Reshaping a nanobody against a STAS domain

The target is a STAS domain-containing protein from Halomonadaceae, possibly one domain of a longer chain: MTTLLSMPQVSLIAQPCALAVQGDLNVNAAAELAAAGVKWLESSRLADVVLDFSGVTKASSAAISVLFEWLRACHSLGIVVTSIALSTPLERLTSLAELDALIGSPNAEA

The starting binder is a nanobody of 113 residues: EVQLVESGGGVVQPGGSLRLSCVASRISYRLLLMAWYRQTPGNQRDWLATILSPSAIAYADSVKGRFTVSRDNAKNTVYLQMNSLRPEDTALYYCRDEQHGYWGQGTLVTVSS

This is the structural model for those sequences.
Amino acid sequence: MTTLLSMPQVSLIAQPCALAVQGDLNVNAAAELAAAGVKWLESSRLADVVLDFSGVTKASSAAISVLFEWLRACHSLGIVVTSIALSTPLERLTSLAELDALIGSPNAEA
Amino acid sequence: EVQLVESGGGVVQPGGSLRLSCVASRISYRLLLMAWYRQTPGNQRDWLATILSPSAIAYADSVKGRFTVSRDNAKNTVYLQMNSLRPEDTALYYCRDEQHGYWGQGTLVTVSS
């Protein structure tokens, strides 16, 4: 396991076939983590990877943005994403969006 | 224990539209991080789109502007709306649970003049 980036509240860790985030992936860290992960993916020559967000401690749109940047990078590089692990806070964020859709799309208020 | 089932494929003329659907075999299985792929014979599966929420959607450049992924949480269904279809869109279309790596069986789309 290799630490690719260590910031005060969040770390990016490479494992043999996984890219893992641990801590608070806030807006201040998002651009750096996204870029570091993309660089690692580009140089990895992996056929497969797991994107592991199970260590993300807070729900945020920044974390989702980083996830989608890495998904785009993997698809562009021909790397198969075998699974994506989400933390409980991130899963709850998606459940809230589901609830909003059920009650007539109040998410349109934003 | 959970199967993903695609439907809505068929034969359509160039310029036409189709809407594909993806459901889980069990009502209680939540479709969270879902994606659409397609495959032609002899090639790897090509990624098309991924959806997590209405504000968290990504598309492949090849289909951006022509394909739209959406979700109806009341029906626990993910859709792929395909517009302005071209012969090169002919493929077997799959939905995938990206979180767990489950694939559907695929639905065939044929675009022919």

The target site combines a helical stretch (Ile64, Leu67, Phe68, Leu71, Arg72, His75), a loop and strand running from Val81 to Leu86, and a second helical stretch from Glu91 to Leu96. The nanobody meets it with all three CDR loops and part of its framework. Numbering is sequential along each chain, without an antibody scheme. All structures and binding effects here are computed, and none is measured. Each trial mutates the working design, the best binder so far, and is compared with it.

In the first trial, Leu33His is predicted to reduce affinity greatly. Leu33, in CDR1, packs against target Phe68 and Ile84, whereas the variant has no reliable binding pose. A polar ring probably suits these greasy neighbors poorly.

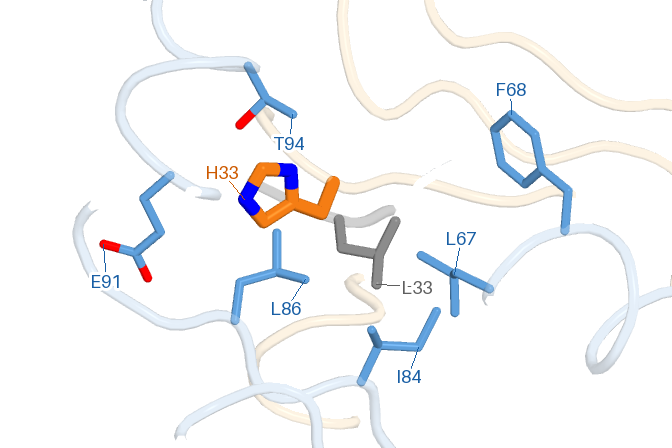
Leu33His near target Phe68 and Ile84, with the old side chain gray, the new one orange and target residues blue. Here and below, any dashes link polar atoms that lie close in one sampled model; the text follows the consensus of the predictions, so the two can differ.

With Leu32Met+Leu33Tyr+Thr50Arg+Leu52Gly, the modelled complex is much less stable. No convincing pose remains. The mutations disturb binder residues 33, 50 and 52, all of which rest on target Phe68. Added bulk, added charge and lost packing are each plausible causes.

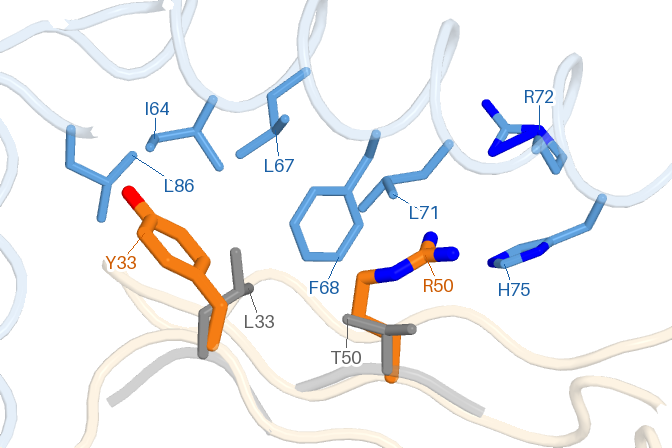
Leu33Tyr and Thr50Arg, laid onto the earlier pose, near target Phe68 and Leu71.

Arg30Lys+Leu52Ser+Ile57Thr+Glu98Asn is expected to lower affinity sharply. Binder Arg30 bonds to target Ser95 and forms a salt bridge with the target's own Glu98, while Leu52, in CDR2, packs against target Ile64, Phe68 and Thr94. The variant cannot be placed with confidence, and no single mutation can be blamed.

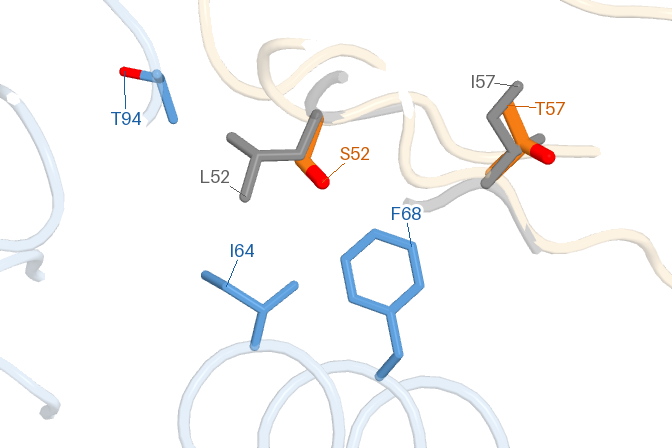
Leu52Ser and Ile57Thr, laid onto the earlier pose, near target Ile64, Phe68 and Thr94.

Leu31Pro+Leu33Phe+Pro54Ser+Gln99Lys is predicted to reduce affinity greatly. Again the pose is uncertain. Binder Gln99, in CDR3, had contacted target Ile84, Leu86 and Glu91. Every ring tried at binder position 33 has now fared badly, hinting at limited room, although only histidine was tested alone.

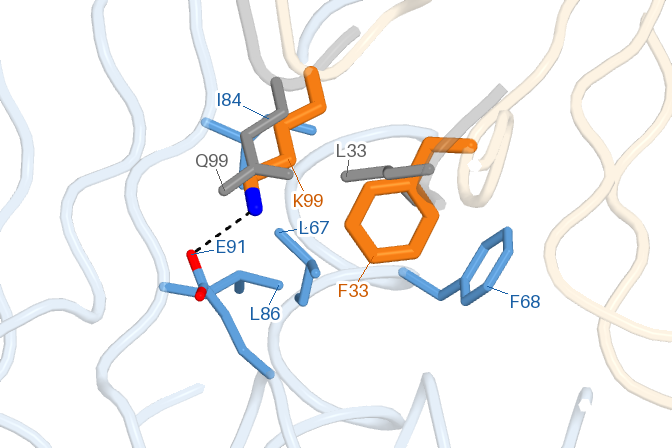
Gln99Lys and Leu33Phe near target Phe68, Ile84, Leu86 and Glu91.

If the binder acquires Leu52Asp, the complex is predicted to be far less stable. Leucine's packing gives way to no dependable pose. Aspartate would bring a charge against target Ile64 and Phe68, which offer nothing to compensate for stripping away its water.

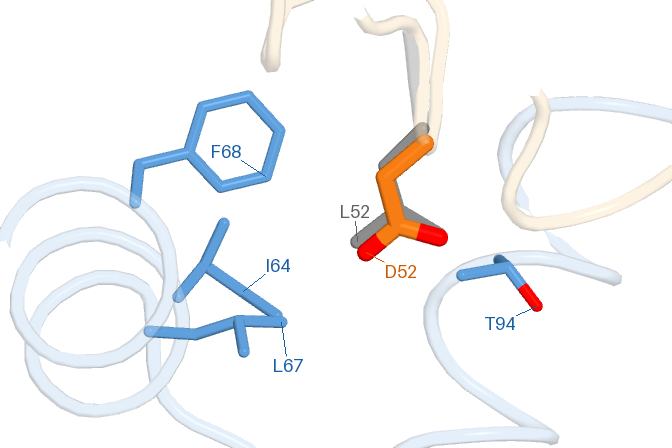
Leu52Asp, laid onto the earlier pose, near target Ile64, Leu67 and Phe68.

Ala58Leu+Gln99Ser is expected to raise affinity. In CDR2, Ala58 touches only target Phe68, while leucine also reaches Arg72. Binder Ser99 gives up glutamine's hydrogen bonds and only grazes the target strand, and binder Leu52 loses target Phe68. The longer side chain at 58 may outweigh these losses, but it is not tested alone. Both mutations enter the working design.

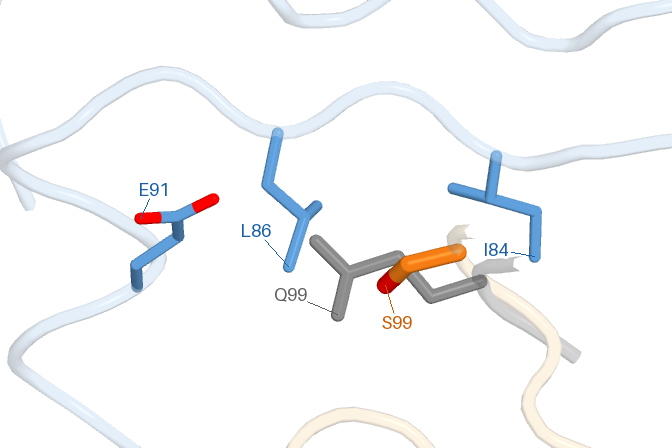
Gln99Ser near target Ile84, Leu86 and Glu91.

Leu32Asn+Leu33Ile+Leu52Ile+Ser99Gln is predicted to enhance affinity. In CDR1, Leu32 merely packs on target Glu91 and Thr94, but asparagine hydrogen-bonds to Thr94 and the backbone of Ser95. Binder Ile33 extends its position's packing from target Ile84 to Leu86 and Thr94. Binder Ile52 trades target Thr94 for Leu67, Phe68 and Leu71, keeping Ile64. The restored Gln99 regains its backbone bond to target Ile84, and framework Arg71 now bonds to the backbone of target Thr94. The gain belongs to the set, and all four mutations are kept.

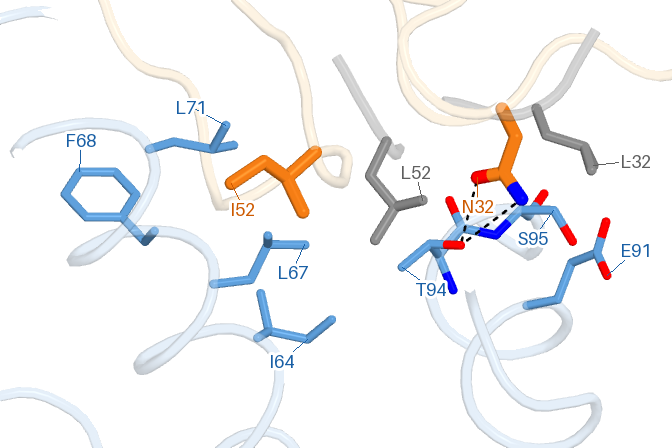
Leu52Ile and Leu32Asn near target Ile64, Leu67, Phe68, Leu71, Thr94 and Ser95.

With Pro54Thr+Ile57Asp+Leu58Trp+Glu98Ser, the computed complex is much less stable. Binder Leu58 had been lying against target Phe68, Leu71 and Arg72, and the variant finds no trustworthy pose. Tryptophan may be too large there, though the other mutations could also be responsible.

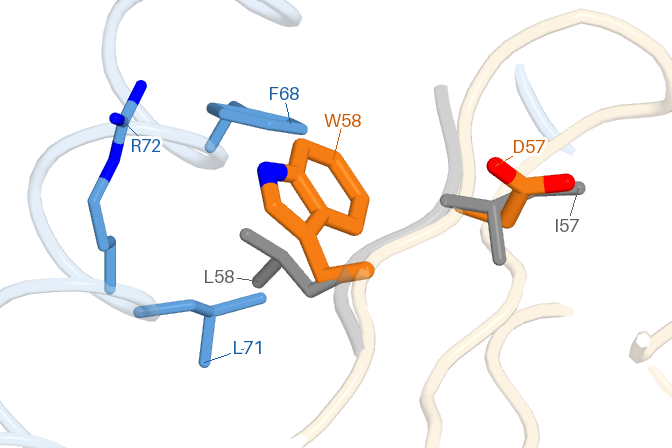
Leu58Trp and Ile57Asp, laid onto the earlier pose, near target Phe68, Leu71 and Arg72.

Pro54Ala+Ser55Arg+Leu58Thr+Gln99Asn is expected to lower affinity substantially. The pose shifts. Binder Thr58 hydrogen-bonds to target Arg72 but no longer reaches Leu71, Ala54 loses proline's contact with target Ala97, and Asn32 loses its hold on target Ser95. New contacts, including binder Arg55 against target Asp100, apparently do not compensate.

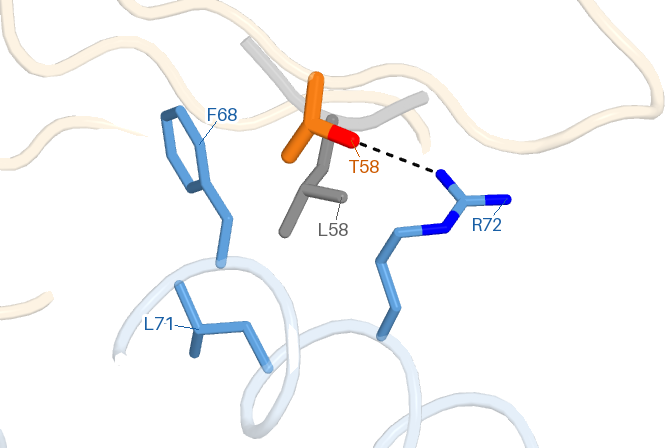
Leu58Thr near target Phe68, Leu71 and Arg72.

Ile52Gly is predicted to reduce affinity. Isoleucine covers the hydrophobic face of the target's first helical stretch, whereas glycine only brushes target Phe68 and Thr94. Binder Thr50 and Ala56 pick up contact with Phe68, which may cushion the loss.

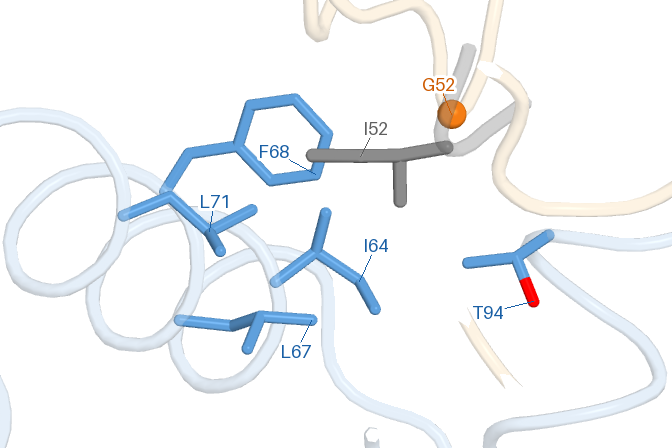
Ile52Gly near target Ile64, Leu67, Phe68 and Leu71.

Given Asn32Leu+Arg96Lys, the modelled complex becomes far less stable. Binder Leu32 still touches target Thr94 but cannot make asparagine's hydrogen bonds. In CDR3, Arg96 bonds to the backbone of target Val81 and Thr82, while lysine keeps only Val81. Either loss could matter.

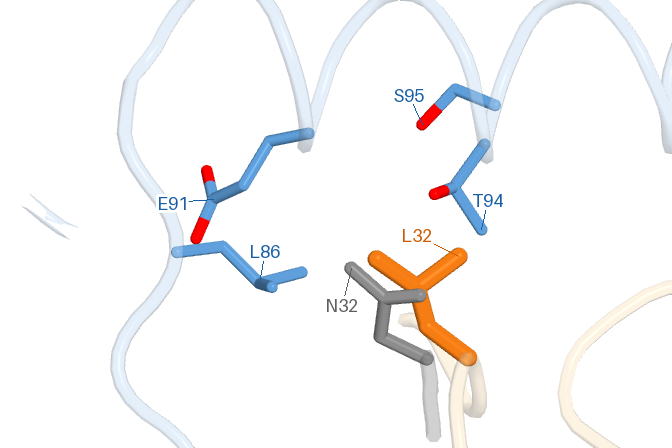
Asn32Leu near target Thr94 and Ser95.

Ser53Thr is expected to raise affinity. This CDR2 serine scarcely meets target Thr94, whereas threonine packs against both Thr94 and Ile64. Its extra methyl group probably fills a small gap without sacrificing the hydroxyl. The mutation joins the working design.

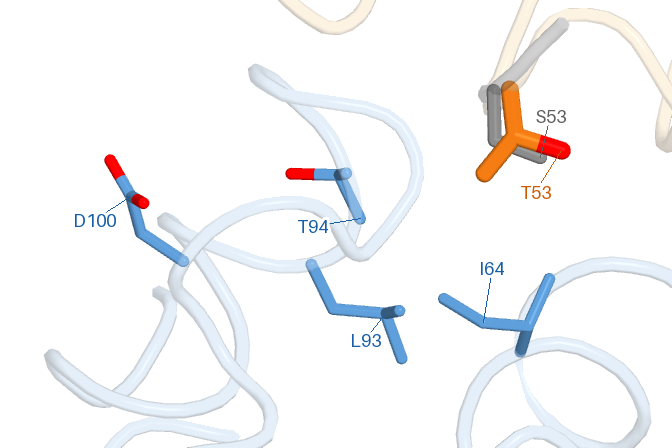
Ser53Thr near target Ile64 and Thr94.

Tyr29Gly+Asn32Leu+Leu58Ile+Glu98Asp is predicted to reduce affinity greatly. Binder position 32 again loses its hydrogen bonds, Ile58 misses target Leu71, and Asp98 lacks the backbone bond that glutamate made to target Ile84. Binder position 29 has no lasting contact in either form.

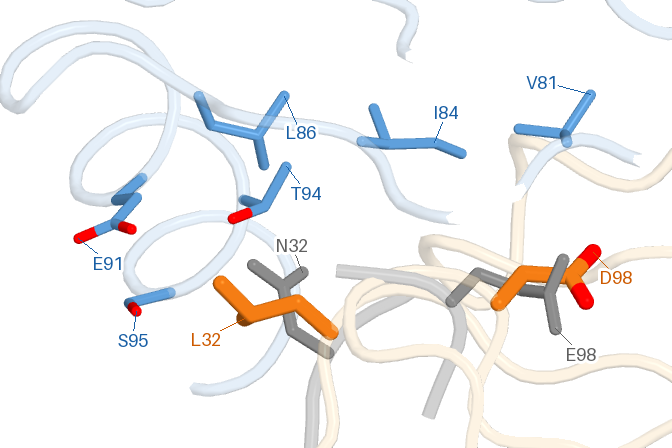
Asn32Leu and Glu98Asp near target Ile84, Glu91, Thr94 and Ser95.

With Asn32Leu alone, the complex is predicted to be much less stable. Leucine leaves target Thr94 and Ser95 for Glu91, and binder Arg71 loses its bond to the Thr94 backbone, as in both other trials containing this mutation. The asparagine amide appears to anchor this edge of the interface, and its removal could by itself account for those two outcomes.

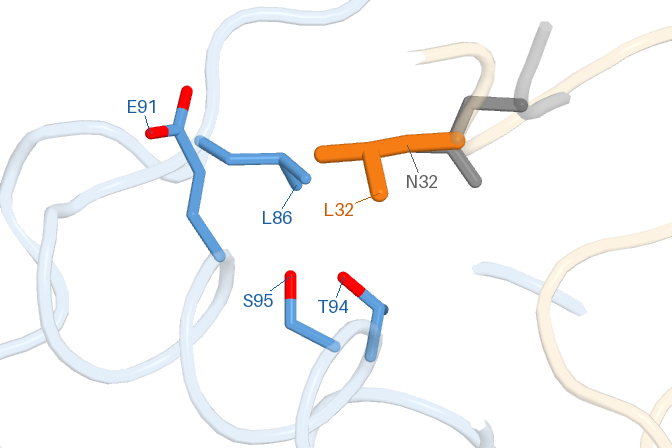
Asn32Leu near target Glu91, Thr94 and Ser95.

Glu98Pro in the binder is expected to lower affinity sharply. Glutamate pairs with target Ile84 backbone to backbone, and the variant has no credible pose. Proline lacks an amide hydrogen and restricts the chain, so it probably disrupts this pairing. Asparagine, serine and aspartate also fared badly here, but only alongside other mutations.

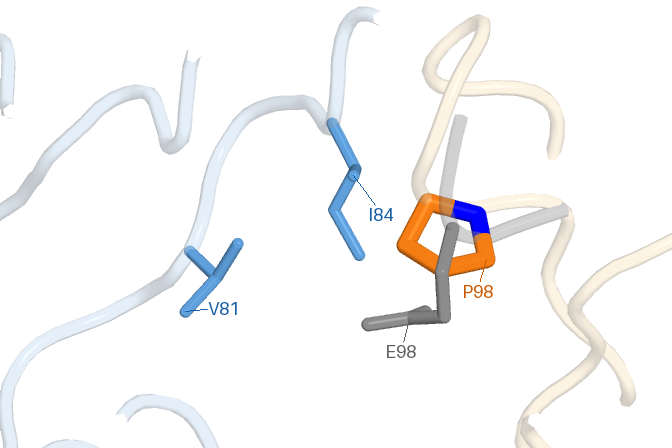
Glu98Pro, laid onto the earlier pose, near target Val81 and Ile84.

Ile52Tyr is predicted to reduce affinity greatly. The pose shifts, with tyrosine lying against target Leu71, Val81 and Ile84 and abandoning Ile64, Leu67 and Phe68. Binder Arg71, Arg96 and Glu98 all lose bonds to the target backbone. The ring seems too bulky for isoleucine's place.

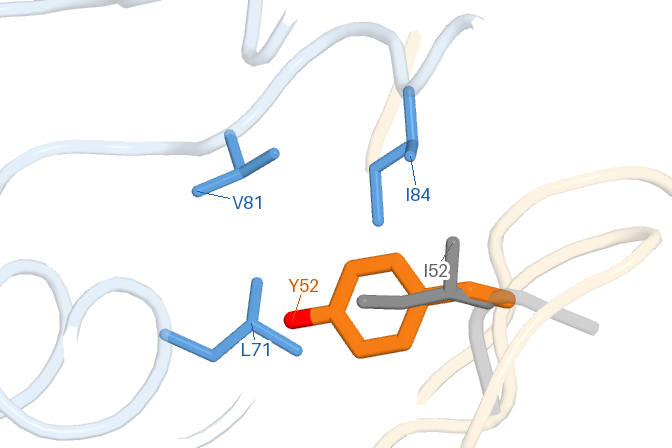
Ile52Tyr, with the old binder laid onto the new pose, near target Leu71, Val81 and Ile84.

The best design overall differs from the start by Leu32Asn+Leu33Ile+Leu52Ile+Ser53Thr+Ala58Leu. It is predicted to bind far better, and its interface is modelled with confidence.

Its sequence is: EVQLVESGGGVVQPGGSLRLSCVASRISYRLNIMAWYRQTPGNQRDWLATIITPSAILYADSVKGRFTVSRDNAKNTVYLQMNSLRPEDTALYYCRDEQHGYWGQGTLVTVSS

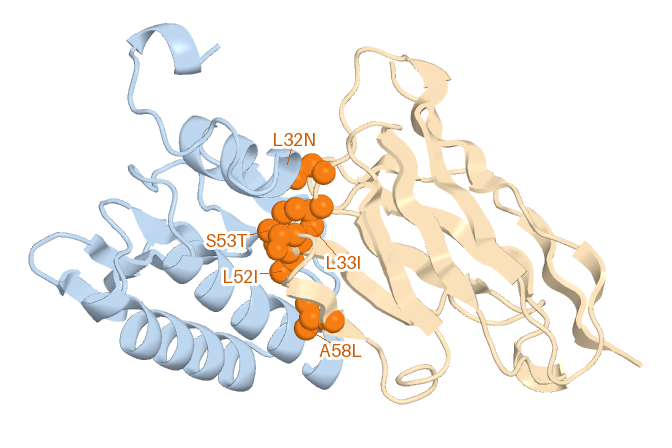
The final complex, with the target pale blue, the binder pale orange and side chains that differ from the start as orange spheres.

For this target, the predictions favor medium-sized aliphatic side chains over the hydrophobic surface: binder Ile52 and Leu58 on the helix bearing target Phe68, and binder Ile33 against target Ile84 and Leu86. Binder Thr53 adds close packing on target Ile64 and Thr94. Around this core they favor hydrogen bonding, most clearly from binder Asn32 to target Thr94 and Ser95. The model also has binder Arg71 and Asn73 holding the backbone of those same residues, Trp47 meeting target His75, and Arg96, Glu98 and Gln99 bonding to the backbone of target Val81, Thr82 and Ile84.

In the binder, the predictions argue against histidine and perhaps other rings at 33, against aspartate, glycine or tyrosine at 52, against leucine in place of Asn32, and against proline at 98.